Our target is an AAA+ ATPase domain-containing protein from Candidatus Hadarchaeia, possibly a single domain of it. The site lies near its C-terminal end, where an acidic helix sits beside a strand and the loop leading into it.

Here is the target: MRIILTGDRGVGKTTVCRRVIEIARKKGLSCVGTITSQQGEDLLVEDISTGERRLLAVVAGSREIPDGIPSCHFLFSREGIEFGRGALRKEGDLLIIDEFGRLELTGRGFDNALAAFKKHRSAILVVRDILKDELLEKLDGVDLRVVEITERNREEAPREIFELACGDVNAH

And here is our starting binder, an antibody Fv: VH: EVQLVESGGGLVKPGGSLKLSCAASGFTFSDYSMSWVRQSPEKRLEWVATILRYGALIYYPDSVKGRFTISRDNAKNTLYLQMSSLRSDDTAIYYCTRTYTVQFPFAYWGQGTILTVSS VL: DIVVTQSPKFMSTSAGDRVSITCKARQDIQSNLNWYQQKPGQSPKLLIYRASNRHTGVPDRFTGSGSGTDFTLTISSVQSEDVADYFCQQDLESSFTFGAGTKLELK

Here is the predicted structure of the unmutated complex.
């Protein structure tokens, strides 16, 4: 099943994704995709399949990036974006894309993210709540489930998310 | 034999509250997602809540969001629906239904319990 | 919420006739459509799931077809026990909406 994972900024969506990856790996499933994380003021992109990380963005005005792409208060690295695009071309049992943002909505950044999401049978795409409706317009007719992470559910949700994405389908 | 038995319906004034229960038997309750579906006097069906098997993921339509709370007690094999701020258009037969985590057809239905909201 | 529109609202037919009930979704829902039967005084029962799969115990005369936006429930030879209300329901995106129903009667 394809899942759109949403919730407020800072609610723990990345922690939920890491827990889902842990559950999947314990069951022998391969995981691919990207996780965006913060290190200090910088954003890093991680290739889930290798654990390797690259600089994705810096705070605008804090440092220069040659030919950097401005979006919100960040300046994005083209090399970091290409690293993330490469990670999304890999195939696995579970695809995770954390996070799909404003840059991707404008056709920049990880521009292969939606194609990868549609191609994988089991996939999770993380988006902030304020961008969800725009994203769903681009996914019109795609068989998916929307899951909202809250402070109330984030501790128990990873098992249900894994089962929804990768679990065996019960017939009638 | 799958059995779902709803209870707790009745007559309530607008703005009132009521809690419905559904007793489940004939299957392993904790293996299944559960839902409530209501049917108006005009026989229109409307989904009102779904809760997954561990109780973490819960879904509501906009019509009841913020007013209704679905919950489950897997030790007691019981599904609940707490309703508040009731309106006349909440008047319906409320059915307990069994679904499954990945596919959500309402495969098994109880006999229903009647809620009437009237001044 | 994905609106589904069901037609006709009422149908009067003779035993042995072939009848069809249609359900149209406002957007592409692939095969995410289910059909239910509700006989007088009874709870709804699942007939068809995922557009075309019969639920356990459903007679072969009930056939579901379609994909995308247009779906049809066909009863190939109507029996007296088929007098009921029929509902379609979509389940795309963890949102579940029902059609308004079709009442099937015998002449």
């Amino acid at each position: 099943m394809r899942i759109i994972l949403t919730g407020d900024r800072g609610v723990g969506k990345t922690t939920v994704c890491r827990r889902v990856i842990e559950i999947a790996r314990k069951k022998g499933l391969s995981c691919v995709g990207t996780i965006t994380s913060q290190q200090g003021e910088d954003l890093l992109v991680e290739d889930i399949s290798t654990g390797e990380r690259r600089l994705l963005a810096v705070v605008a005005g804090s440092r220069e990036i040659p030919d950097g792409i401005p979006s919100c208060h960040f300046l994005f690295s083209r090399e970091g974006i290409e690293f993330g695009r490469g990670a999304l071309r890999k195939e696995g049992d579970l695809l995770i894309i954390d996070e799909f943002g404003r840059l991707e909505l404008t056709g920049r950044g990880f521009d292969n993210a939606l194609a990868a999401f549609k191609k994988h049978r089991s996939a999770i795409l993380v988006v902030r709540d304020i961008l969800k409706d725009e994203l769903l317009e681009k996914l019109d007719g795609v068989d998916l489930r929307v899951v909202e992470i809250t402070e109330r559910n984030r501790e128990e949700a990873p098992r249900e998310i894994f089962e929804l994405a990768c679990g065996d389908v019960n017939a009638h | 034999e799958v059995q779902l038995v709803e209870s707790g319906g009745g007559l309530v004034k607008p703005g009132g509250s009521l809690k419905l229960s559904c007793a489940a038997s004939g299957f392993t309750f904790s293996d299944y997602s559960m839902s409530w579906v209501r049917q108006s006097p005009e026989k229109r069906l409307e989904w009102v809540a779904t809760i997954l098997r561990y109780g973490a993921l819960i879904y509501y339509p906009d019509s009841v969001k913020g007013r209704f709370t679905i919950s489950r007690d897997n030790a007691k094999n019981t599904l609940y629906l707490q309703m508040s701020s009731l309106r006349s258009d909440d008047t319906a037969i409320y059915y307990c239904t069994r679904t499954y985590t990945v596919q959500f057809p309402f495969a098994y239905w109880g006999q229903g319990t009647i809620l009437t909201v009237s001044s | 919420d994905i609106v589904v529109t069901q037609s006709p609202k009422f149908m009067s037919t003779s035993a042995g006739d072939r009848v069809s009930i249609t359900c149209k979704a406002r957007q592409d829902i692939q095969s995410n459509l289910n059909w239910y039967q509700q006989k007088p005084g009874q709870s709804p029962k699942l007939l068809i799931y995922r557009a075309s799969n019969r639920h356990t115990g459903v007679p072969d005369r009930f056939t579901g077809s379609g994909s995308g936006t247009d779906f049809t429930l066909t009863i190939s030879s109507v029996q007296s026990e088929d007098v009921a209300d029929y509902f379609c329901q979509q389940d795309l995106e963890s949102s579940f909406t029902f059609g308004a129903g079709t009442k099937l009667e015998l002449k």

All structures here are computed, and every change in binding reflects how a prediction model rates that variant's interface, with nothing measured. Numbering runs sequentially along each chain. Binder residues carry the label VH or VL; the rest belong to the target.

At the outset, CDR-H2 meets the helix. The backbone from VH Tyr54 to VH Leu57 hydrogen-bonds to Glu160, and VH Arg53 forms a salt bridge with Glu163. CDR-L3 lies along Asp143, Leu144 and Arg145. Each round modifies the best design so far, which we call the working design.

We begin with VL Thr56→Arg, and the predicted outcome is no real change in binding. Neither side chain at this CDR-L2 position keeps in touch with the target, so the new charge apparently has no partner. Threonine stays.

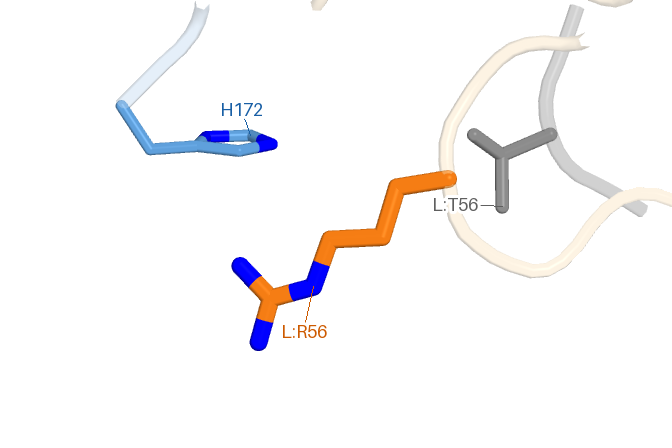
VL Thr56→Arg is shown with target His172, with the old side chain in gray, the new one in orange and the target in blue. Dashes in these pictures mark polar contacts in a single prediction; the text follows the consensus of the predictions, so the two can differ.

VH Leu57→Glu likely disfavors complex formation, and strongly. The leucine rests against Val147 and Glu160, whereas the variant cannot be placed on the target reliably. Glutamate probably sacrifices nonpolar packing while bringing a negative charge up to Glu160. We keep leucine.

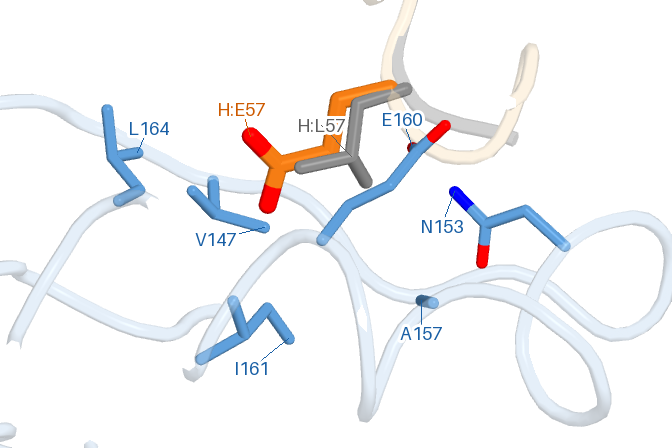
VH Leu57→Glu is laid onto the earlier pose, among target Val147, Glu160, Ile161 and Leu164.

Next, VH Pro105→Gly + VL Leu92→Tyr is predicted to disfavor binding sharply. The proline has no lasting contact, the leucine leans on Asp143, and the variant's position is too uncertain to read. Glycine might loosen CDR-H3, or the tyrosine hydroxyl might fit poorly. We cannot separate the two, and keep neither.

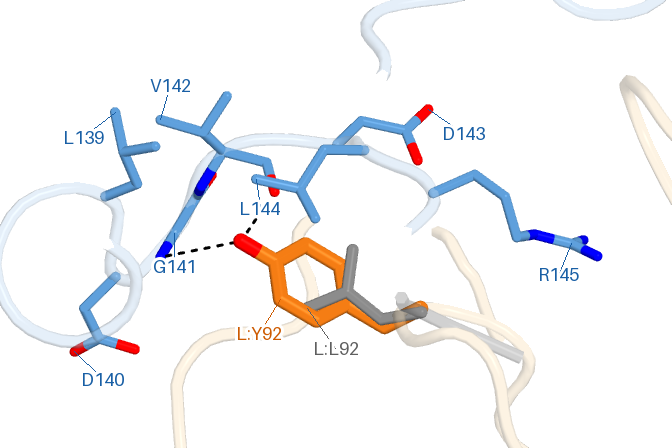
VL Leu92→Tyr appears beside the target stretch from Leu139 to Arg145.

Carrying VH Ala56→Ser + VH Phe104→Gly, the binder is greatly impaired in modelled binding. The alanine nestles against Glu156 and Ala157, and the phenylalanine against Arg145; afterward, no dependable arrangement emerges. Losing an entire ring could be costly, as could crowding the helix with a hydroxyl. Both substitutions are dropped.

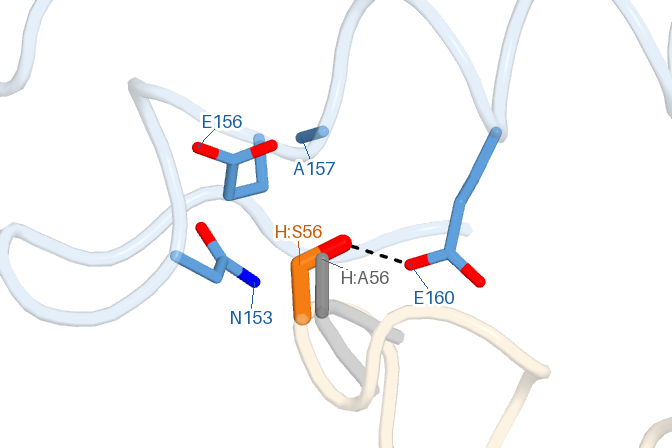
VH Ala56→Ser is drawn with target Asn153, Glu156, Ala157 and Glu160.

Now take VH Leu52→Asn, which is expected to weaken the complex severely. Leucine lies against Glu160, and with asparagine the model finds no convincing placement. Even a glutamate has a hydrocarbon stem, and a polar amide may cover it less well. The starting design stands.

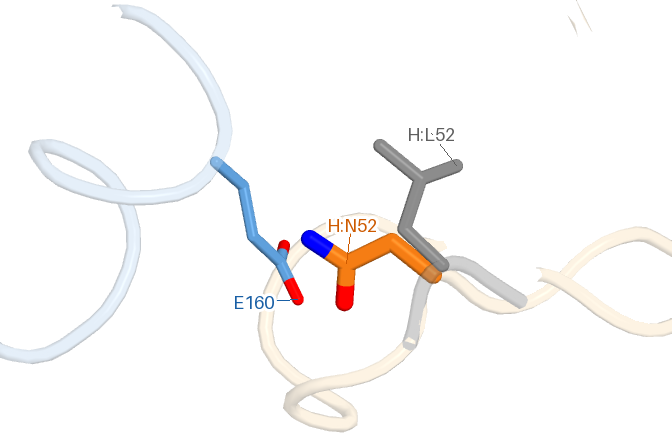
VH Leu52→Asn is superimposed on the earlier pose beside target Glu160.

Relative to the working design, VL Arg50→Leu makes the predicted interaction far weaker. The arginine only grazes Asp143, and the variant has no trustworthy pose, so direct contacts hardly explain a loss this large. Longer-range attraction to the acidic surface may matter. We retain arginine.

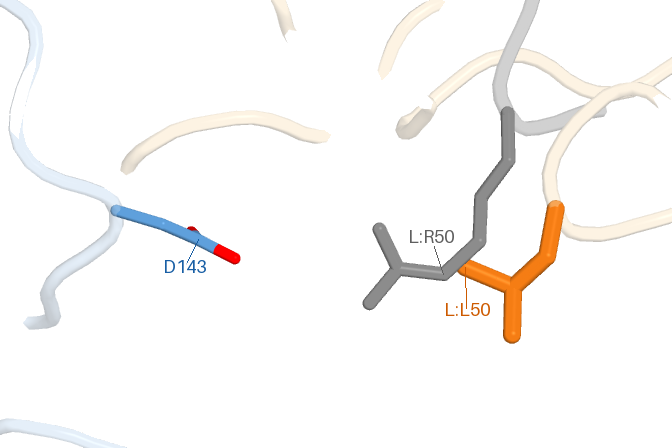
VL Arg50→Leu is shown with target Asp143.

The computed outcome of VH Leu57→Ile + VL Glu93→Arg is a gain in binding. Isoleucine preserves leucine's contacts and also reaches Ile161. Arginine still rests on Leu144, but trades a backbone hydrogen bond there for bonds to the backbone of Leu139 and Val142, a natural job for a long hydrogen-bond donor. VH Ala56 also gains a backbone bond to Asn153 and packing against Glu160. Either substitution could be responsible, and both enter the working design.

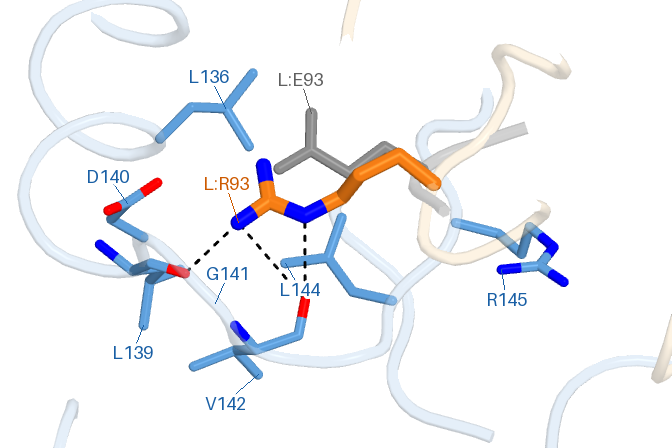
VL Glu93→Arg is shown among target residues including Leu139, Val142 and Leu144.

VH Arg53→Glu + VH Thr101→Ser likely leaves complex formation about the same. The salt bridge to Glu163 disappears, and the new glutamate sits near the like-charged Glu160. At VH position 101, faint contacts with Glu163 and Leu164 give way to one with Val169. These contacts do not explain why reversing a charge costs so little. We adopt neither change.

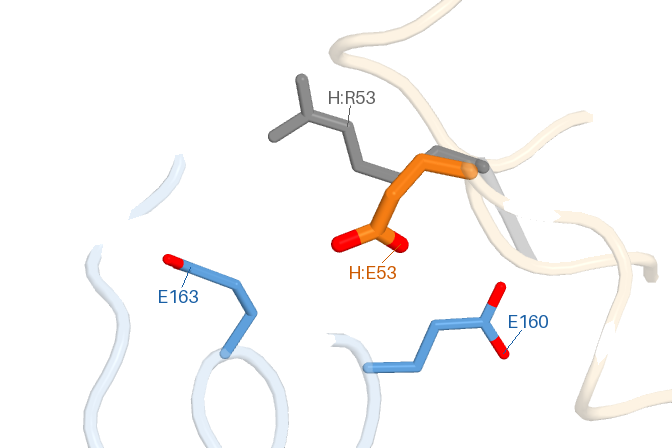
VH Arg53→Glu appears with target Glu160 and Glu163.

Within CDR-H2, VH Ala56→Asn is predicted to disfavor binding heavily. Alanine fits against Glu156, Ala157 and Glu160 while its backbone bonds to Asn153 and Glu160. The variant cannot be positioned with confidence, perhaps because a larger side chain pushes that backbone off the helix. Alanine remains.

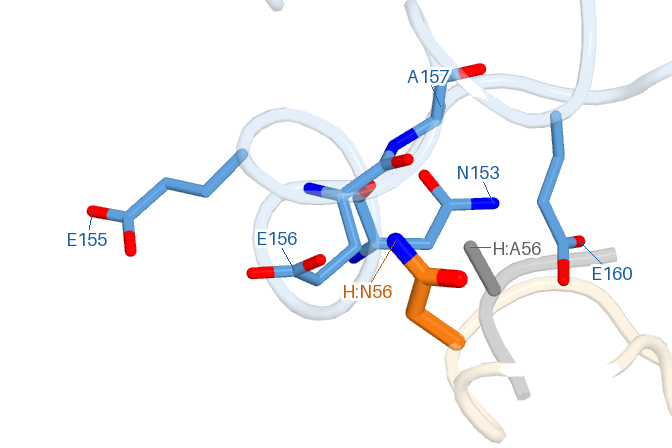
VH Ala56→Asn is overlaid on the earlier pose near target Asn153, Glu156, Ala157 and Glu160.

With VH Ala56→Ser + VL Arg93→Leu, the binder falls behind the working design in predicted binding. Serine keeps the backbone bonds and adds a hydrogen bond to Glu160, but loses packing against Ala157 and Glu160. Leucine restores the backbone bond with Leu144, but cannot make arginine's bonds to Leu139 and Val142. Either loss could count, and we set the pair aside.

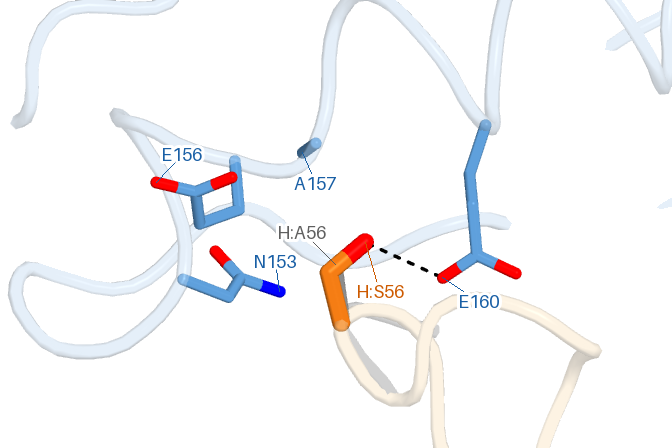
VH Ala56→Ser is seen alongside target Asn153, Glu156, Ala157 and Glu160.

In the next round, VH Tyr54→His + VH Pro105→Ile is expected to leave the complex essentially unchanged. Histidine, another polar ring, still lies against Arg159 and Glu160 and hydrogen-bonds to Glu163, which may be why it can stand in. Isoleucine, like proline, makes no regular contact. The working design stays as it is.

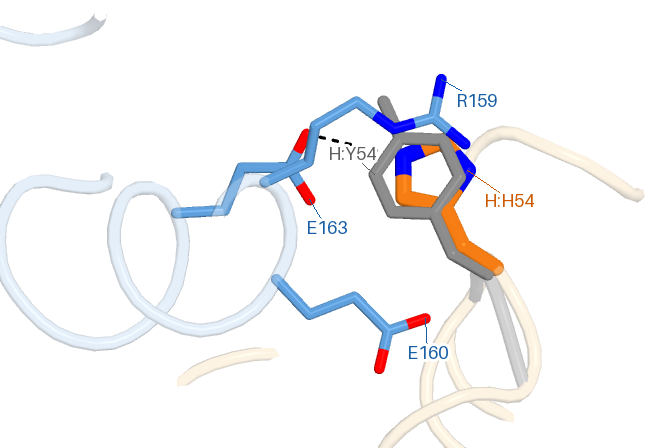
VH Tyr54→His is drawn with target Arg159, Glu160 and Glu163.

VL Leu92→Phe makes the modelled interaction stronger. Both side chains cover Gly141, Val142 and Asp143, but a flat ring may fit this loop more closely. Next door, VL Arg93 gains a backbone bond to Asp143, although VL Gln27 and VL Gln30 lose their bonds to the loop. Phenylalanine is carried forward. Since a ring fits here, the earlier loss with tyrosine more plausibly comes from its hydroxyl or the accompanying glycine.

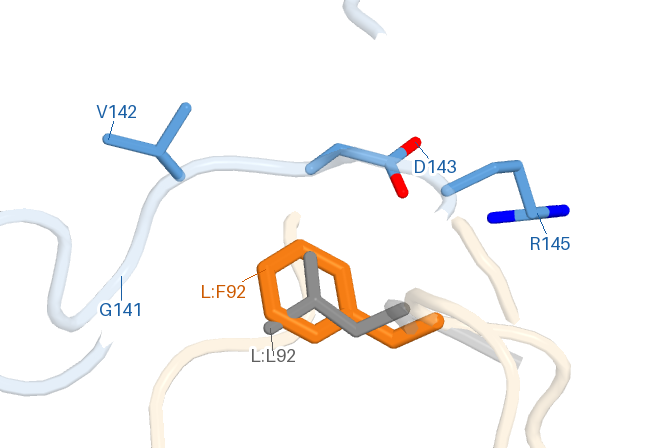
VL Leu92→Phe appears with target Gly141, Val142, Asp143 and Arg145.

For VH Pro105→Tyr + VH Ala107→Asp, the outcome is a predicted gain in binding. Neither position touches the target consistently, before or after, and VH Val102 loses its contact with Val169. The contacts offer no explanation, though a change in how CDR-H3 is held is conceivable. We keep both.

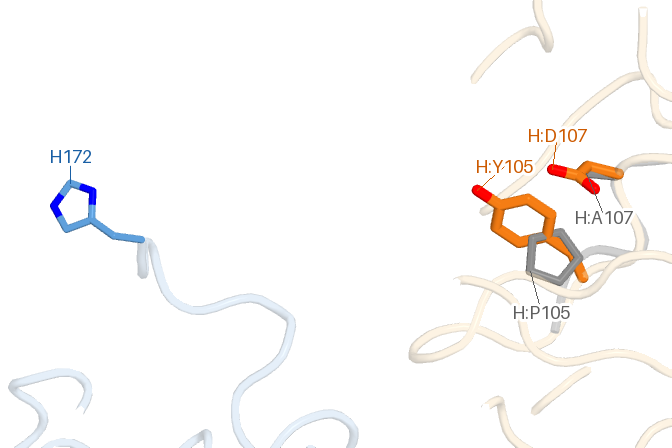
VH Pro105→Tyr + VH Ala107→Asp is shown with target His172.

VH Arg53→Val + VL Arg93→Tyr likely disfavors complex formation. Valine gives up the Glu163 salt bridge and merely brushes Glu160. Tyrosine stays against Leu144 but lacks the bonds to Leu139 and Val142, and VL Ser94 loses its bond to Val146. Having seen that salt bridge go at little cost, we may suspect the VL change, though it is not isolated. Both arginines stay.

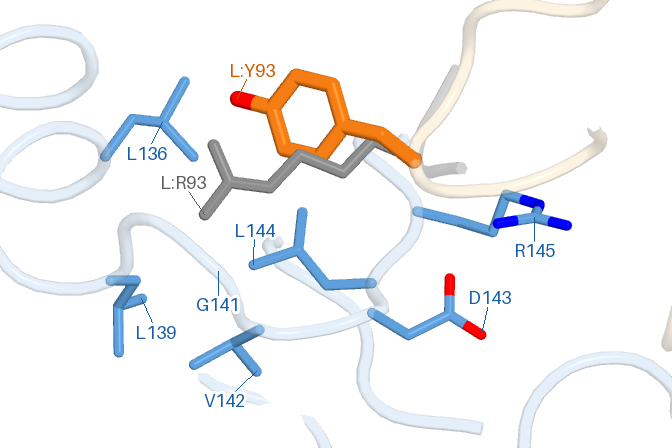
VL Arg93→Tyr is drawn among target Leu139, Val142, Asp143, Leu144 and Arg145.

Within CDR-H3, VH Val102→Pro + VH Phe104→Tyr has a roughly neutral influence on computed binding. Proline keeps the Met1 contact and a backbone bond to Arg145, exchanging Gly167 for Leu164. The aromatic ring shifts from Leu164 to Arg145. It looks like an even trade, and neither substitution is retained.

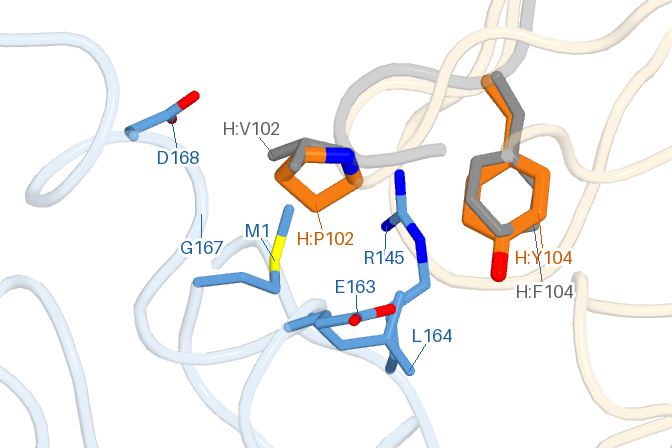
VH Val102→Pro + VH Phe104→Tyr appears with target residues including Met1, Arg145, Leu164 and Gly167.

Carrying VH Tyr100→Asn + VL Asn32→Tyr, the binder is improved in predicted binding. VH position 100 has no persistent contact either way. VL Tyr32 preserves asparagine's hydrogen bond to Asp143 and adds packing against Asp143 and Met1. VL Gln30 now engages Asp143 too, and VH Phe104 regains Arg145, while VL Arg93 loses its backbone bond to Asp143. The new ring is the more visible explanation, but the credit belongs to the pair, and both are kept.

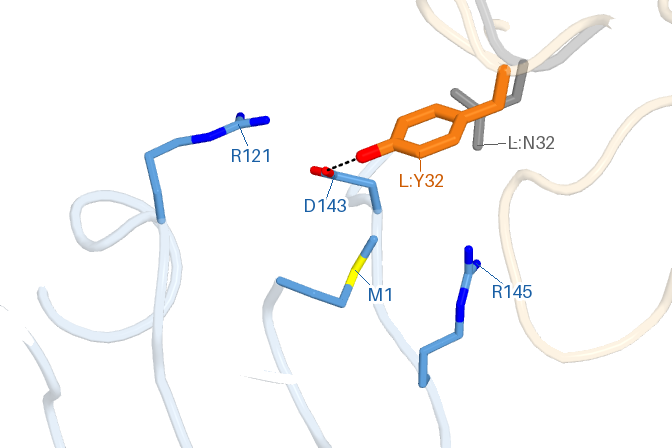
VL Asn32→Tyr is shown with target Met1, Arg121, Asp143 and Arg145.

That gives us the best design overall: VH: EVQLVESGGGLVKPGGSLKLSCAASGFTFSDYSMSWVRQSPEKRLEWVATILRYGAIIYYPDSVKGRFTISRDNAKNTLYLQMSSLRSDDTAIYYCTRTNTVQFYFDYWGQGTILTVSS VL: DIVVTQSPKFMSTSAGDRVSITCKARQDIQSYLNWYQQKPGQSPKLLIYRASNRHTGVPDRFTGSGSGTDFTLTISSVQSEDVADYFCQQDFRSSFTFGAGTKLELK

It combines VH Leu57→Ile + VH Tyr100→Asn + VH Pro105→Tyr + VH Ala107→Asp with VL Asn32→Tyr + VL Leu92→Phe + VL Glu93→Arg. Its interface is modelled with confidence, and its predicted binding is far better than at the start.

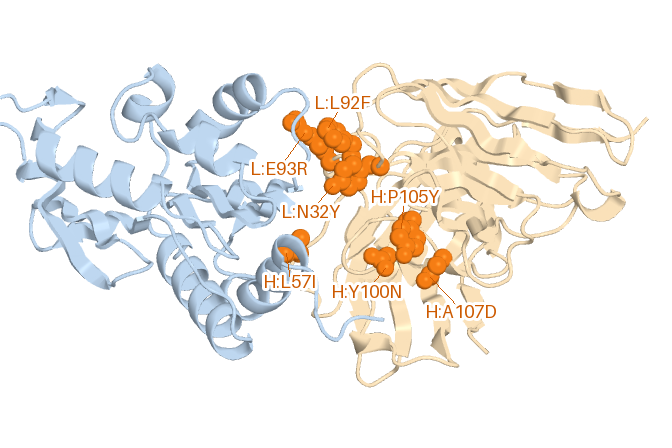
The whole final complex shows the target in pale blue and the binder in pale orange, with side chains that differ from the start as orange spheres.

So what does this target want? At the helix, the predictions favor a CDR-H2 backbone gathered around Glu160, with leucine at VH 52, a small alanine at VH 56 and a branched hydrocarbon at VH 57. At the target's loop and strand, they favor phenylalanine at VL 92, arginine at VL 93 to reach backbone carbonyls, and tyrosine at VL 32 with arginine at VL 50 near Asp143. Between these patches, they favor a ring at VH 104 against Arg145 and Leu164. VH Tyr105 with VH Asp107 appears to help indirectly.

The predictions argue against asparagine at VH 52 or VH 56, an acid at VH 57, and leucine at VL 50. More tentatively, because the evidence comes from paired substitutions, they also discourage putting glycine at VH 104 or VH 105 and giving up the arginine at VL 93.